Designing a nanobody against an archaeal helix-turn-helix protein

A phenylalanine on a helix is the most distinctive residue of this site, a lone aromatic ring among aliphatic, polar and charged neighbours. It belongs to the target, a helix-turn-helix type 11 domain-containing protein from Archaea. All structures and binding outcomes here are computed predictions, and none comes from an assay.

The target sequence is: MDNLTTNERAIVFVLMNSDLKLSYEDLAAMLGKRKSTIRGQVNSIKQKSEGLIEEIIGENNKKRVFIPEQTRDLLLKTNKVRNKGKR

The starting binder, a nanobody (VHH), is: QVQLVESGGGLVQAGGSLRLSCTASGRTSSIFNMAWFRQAPGKEREFLATVSISTGETYYMDSVKGRFTISRDKGKNTVYLQMDSLKPEDTAVYYCTAFSYGRPAKKYWGQGTQVTVSS

Backbone model:
């Protein structure tokens, strides 16, 4: 988390705050980036923070990315502390 | 099926403030995320900030962090962008976006509102 860039943290934010596993196309649209840029950033996150983001093959054989449930629970405990502030 | 209407743009002197609004209407119950983008003349569209509709959590890009605040109206499908300490570099058309659940997720854009910051 601490070694992620602003763009990488934006991806983590979107995944944490969506009920869906998102395709690379979804992330690209939501963050205004090219799909190839999102792929590179996801790969960077995976190298910097093992287990934070995983991929599966979803419906229509599209790769989808998500934060595993156990990791989400840990991050939500941290976010509950921060949620009492404006950020 | 979702319509977004931005308002609040205009002309302001450097150092000033503006508050943009974006109201979603139509089939809004599945919207899970709303965001602000901008596009300056001759530049690519730039993501600025986003808010989760379900949790209220916000995220900001470095270019606007500390100066802009995204918020939402509880119980309404309206998000705001409070823009403080405006600079001439902030001159752009500002767009609201919304994302709704779907496979793939569906994205919606407003028509944009012009913000002009004079020196």

Numbering runs sequentially along each chain and follows no antibody scheme. Each mutant is made from, and compared with, the best design so far, which I call the baseline.

Y59K, in the binder's CDR2, ranks worse than the starting design. Neither version can be placed reliably on the target, so there are no contacts to explain why lysine does worse than tyrosine.

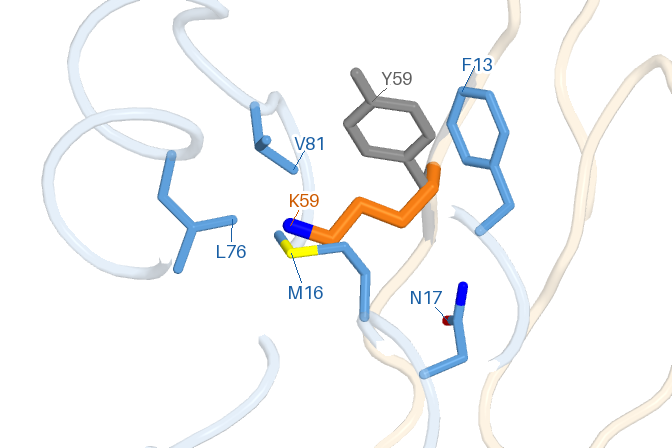
Y59K near target F13, M16 and N17, with the old binder laid onto the new pose, the old side chain gray, the new one orange and target residues blue. Each close-up shows one of several predicted models, with close polar atoms joined by dashes; the text goes by what most predictions agree on, which may be fewer bonds.

E57I, also in CDR2, is disfavored by the calculation. Trading an acid for a branched hydrophobic side chain leaves the binding mode unresolved, and the starting design remains the baseline.

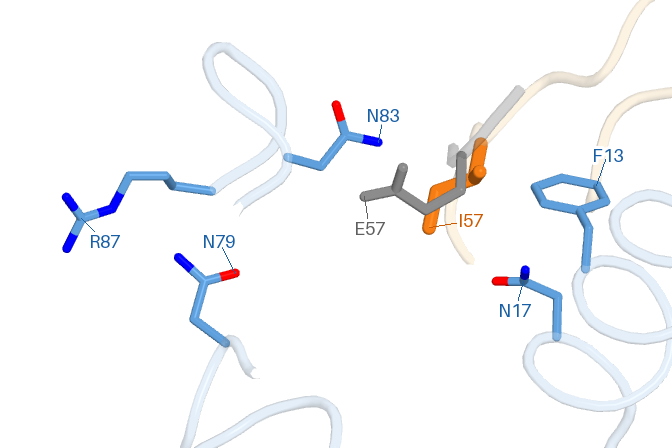
E57I with target F13, N17 and N83.

F99Y, in CDR3, ranks better and becomes the baseline. The complex now has a credible arrangement, in which binder Y99 hydrogen-bonds to target D26 and rests against the helical residues D26, A29 and M30. The only addition is a hydroxyl, which plausibly gives the ring a polar anchor and helps fix its orientation.

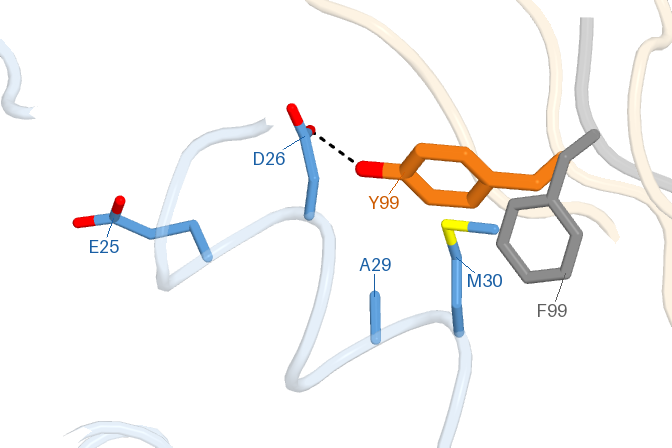
F99Y with target D26, A29 and M30.

K107I, in CDR3, ranks worse. The baseline lysine lies against target A29 and hydrogen-bonds to its backbone. An isoleucine side chain cannot donate that bond, which may be why the mutant's placement becomes uncertain.

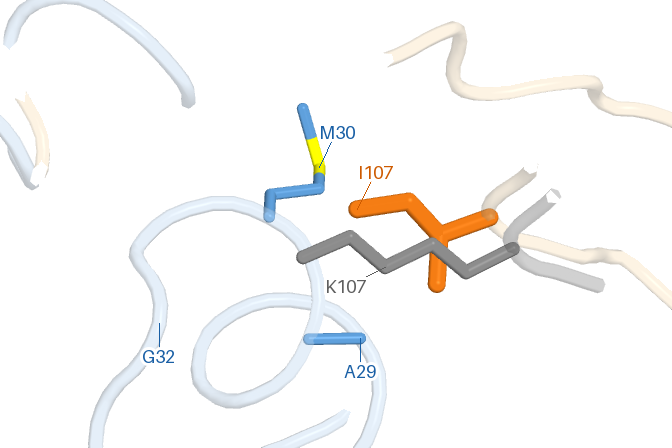
K107I beside target A29, M30 and G32.

S52N, in CDR2, is strongly disfavored. The serine sits against target N17, while the asparagine mutant has no dependable binding mode. Both side chains are polar, and that contact alone does not explain so large a drop.

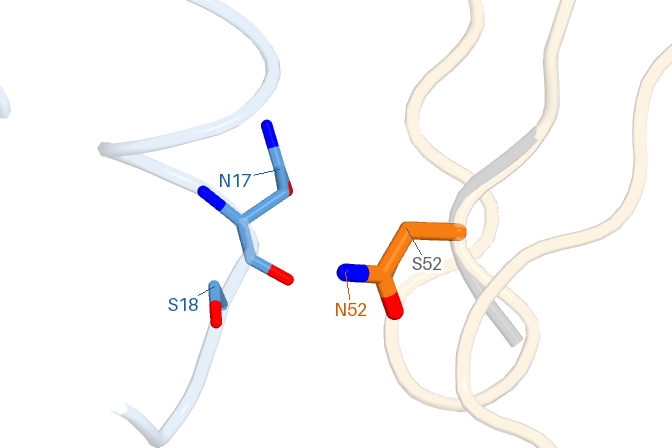
S52N near target N17 and S18, with the mutant laid onto the earlier design's pose.

Y101F, in CDR3, ranks worse. Binder Y101 leans on L20 in a target loop, and without its hydroxyl the model no longer settles on a clear complex. Phenylalanine should pack on leucine too, so the hydroxyl seems to matter for a reason this contact does not reveal.

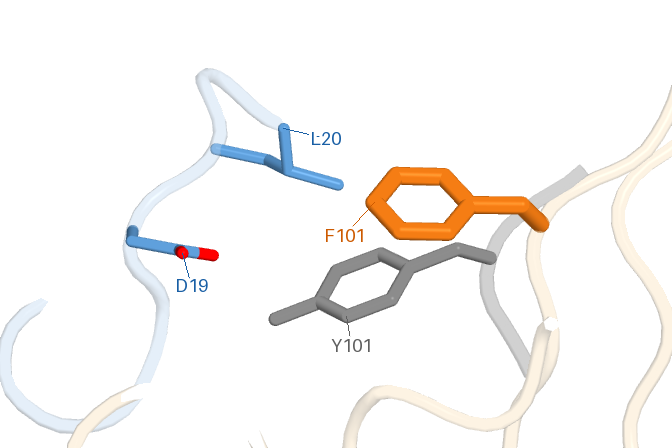
Y101F with target D19 and L20.

E57M ranks about the same, so the baseline keeps its glutamate. Methionine preserves the packing against target F13 and N17 and also reaches R82, but the extra contact brings no predicted benefit.

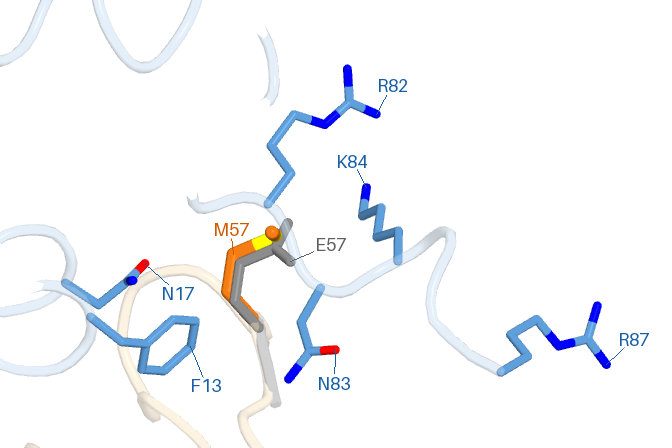
E57M among target F13, N17 and R82.

S52Y ranks far worse. A bulky ring replaces the small serine next to target N17, and the binder cannot be positioned with confidence. As with asparagine, the shape or the placement of the polar group may be unsuitable, though that is only an inference.

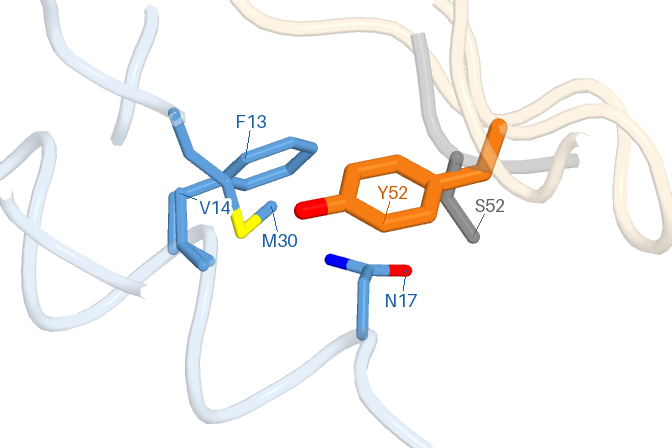
S52Y with target F13, V14, N17 and M30.

Y59L is disfavored by the calculation. In the current baseline, binder Y59 lies along a target helix, touching T6, R9, A10 and F13 and hydrogen-bonding to the T6 backbone. Leucine offers neither the flat ring nor the hydroxyl, and it yields no trustworthy complex.

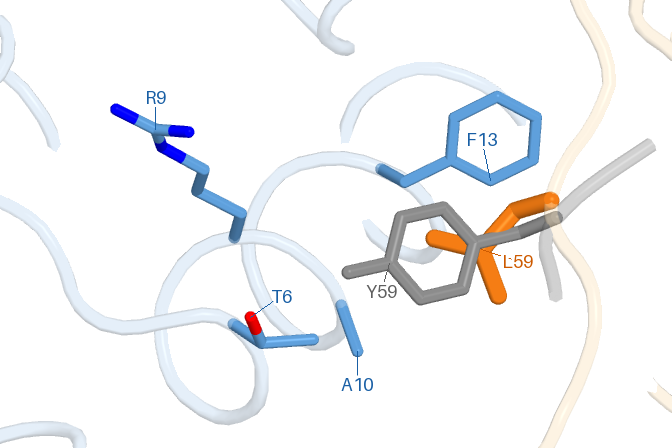
Y59L against target T6, R9, A10 and F13.

Y59W also ranks worse, again with the binding mode in doubt. Tryptophan is aromatic and can donate a hydrogen bond, but it is larger and holds its donor elsewhere. Taken with lysine and leucine, this suggests that the helix around target T6 suits tyrosine's particular geometry.

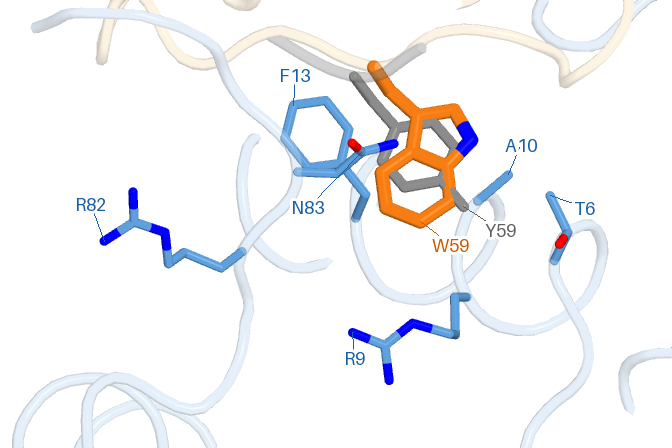
Y59W with target T6, R9, A10 and F13.

Y99S ranks far worse, and the binder loses its defined position. Serine keeps a hydroxyl but is probably too short to deliver it to target D26 while also covering A29 and M30, as tyrosine does.

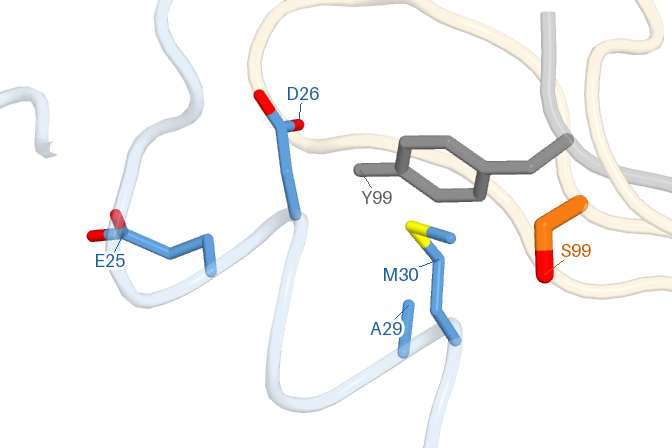
Y99S near target D26, A29 and M30.

Y99R is strongly disfavored as well. Arginine could in principle pair with target D26, yet no reliable complex emerges. Since tyrosine outranks phenylalanine, serine and arginine, this position appears to need the ring and the hydroxyl together.

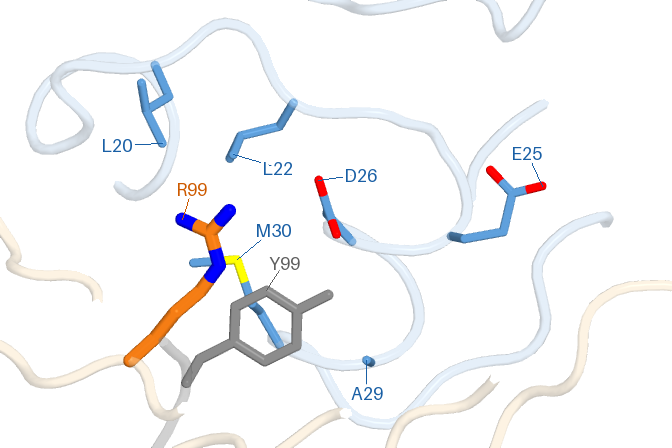
Y99R with target E25, D26, A29 and M30.

A105V, in CDR3, ranks far better and joins F99Y in the baseline. Alanine only grazes target D26, whereas valine packs against it and hydrogen-bonds to it through the binder's backbone. Binder Y99 meanwhile gives up its bond and packing with D26 and bonds to the backbone of target A29. The branched side chain may steady the loop in a better-fitting shape, so the gain need not come from the added methyl groups' contacts alone.

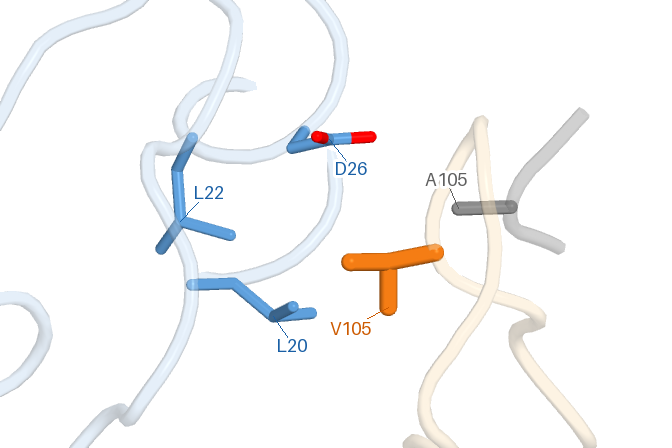
A105V with target L20, L22 and D26.

V105I leaves the ranking essentially unchanged, and valine stays. Isoleucine touches target M30 as well as D26 but lacks the backbone hydrogen bond, so the gain and loss may cancel.

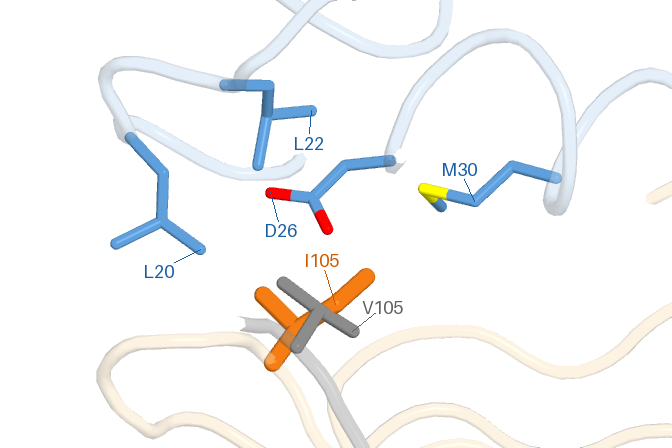
V105I near target L20, L22, D26 and M30.

N33F, in CDR1, is favored by the calculation and is carried forward. Asparagine contacts only target M30, while phenylalanine spreads across F13, V14, N17, S18 and M30. Much of that patch is nonpolar, so a ring probably covers it better than a small amide can.

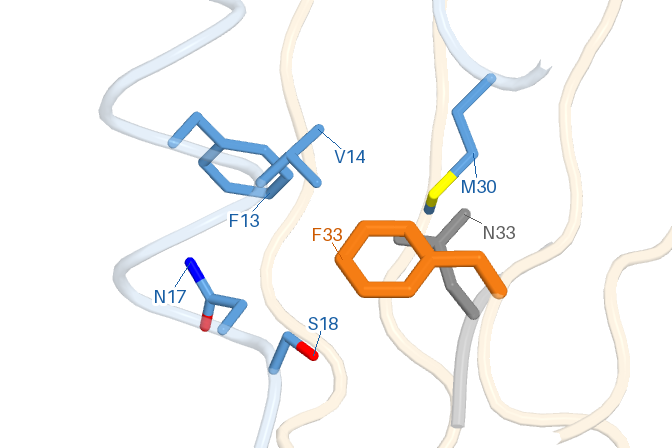
N33F among target F13, V14, N17, S18 and M30.

E57L ranks level with the baseline and is not kept. Leucine retains the contact with target F13 but loses N17, and binder S52 loses the hydrogen bond it now makes to the N17 backbone. The contacts do not show why these losses cost so little.

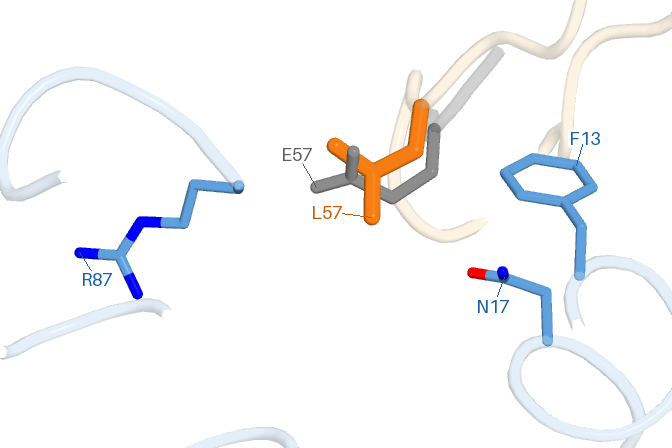
E57L with target F13, N17 and R87.

S52R ranks better and enters the baseline. Arginine keeps serine's hydrogen bond to the target N17 backbone and adds a salt bridge to D19. Its flexible reach and positive charge plausibly supply what asparagine and tyrosine cannot, although those mutants come from an earlier baseline. Elsewhere, binder Y59 and the backbone of binder D62 gain hydrogen bonds to target T6, and binder Y101 gains one to D19. In exchange, binder F32 leaves target M30, binder F33 leaves V14, and binder T55 loses its bond to N17. With so much shifting, the salt bridge may be only part of the reason.

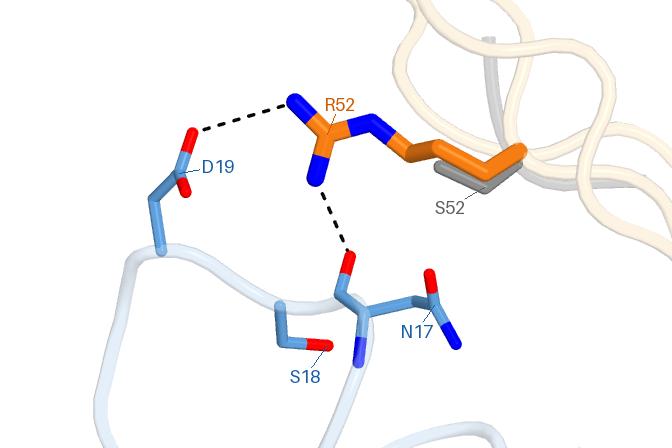
S52R beside target N17, S18 and D19.

The best design overall is N33F/S52R/F99Y/A105V, which ranks far better than the start and has a confidently predicted interface.

Its sequence is: QVQLVESGGGLVQAGGSLRLSCTASGRTSSIFFMAWFRQAPGKEREFLATVRISTGETYYMDSVKGRFTISRDKGKNTVYLQMDSLKPEDTAVYYCTAYSYGRPVKKYWGQGTQVTVSS

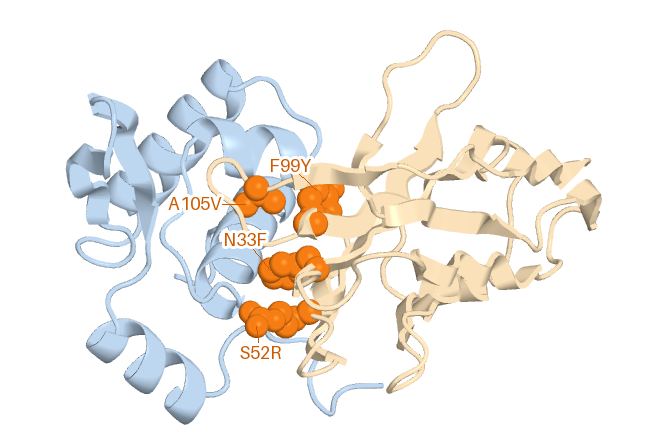
The whole final complex, with the target pale blue, the binder pale orange and the side chains of N33F/S52R/F99Y/A105V as orange spheres.

For this target, the predictions favor a CDR3 fitted to the helix bearing D26, A29 and M30. That means tyrosine at binder position 99, which ends up packing on M30 and bonding to its backbone, valine or isoleucine at 105 against D26, and lysine at 107 to reach the A29 backbone. Around target N17, D19 and L20, they favor phenylalanine at 33 spanning N17 and M30, arginine at 52 pairing with D19, and tyrosine at 101 meeting both D19 and L20. Tyrosine at 59 covers the helix from target T6 to F13. The modelled framework also takes part, though no mutant tests it: binder F37 and F47 lie on target L31, and binder D62 pairs with target R9.

Binder position 57 is more forgiving, with methionine or leucine ranking about level with glutamate, although isoleucine is disfavored in the starting design. The predictions argue against the tested replacements for the tyrosines at 59, 99 and 101, even those that stay aromatic, against isoleucine at 107, and strongly against asparagine or tyrosine at 52.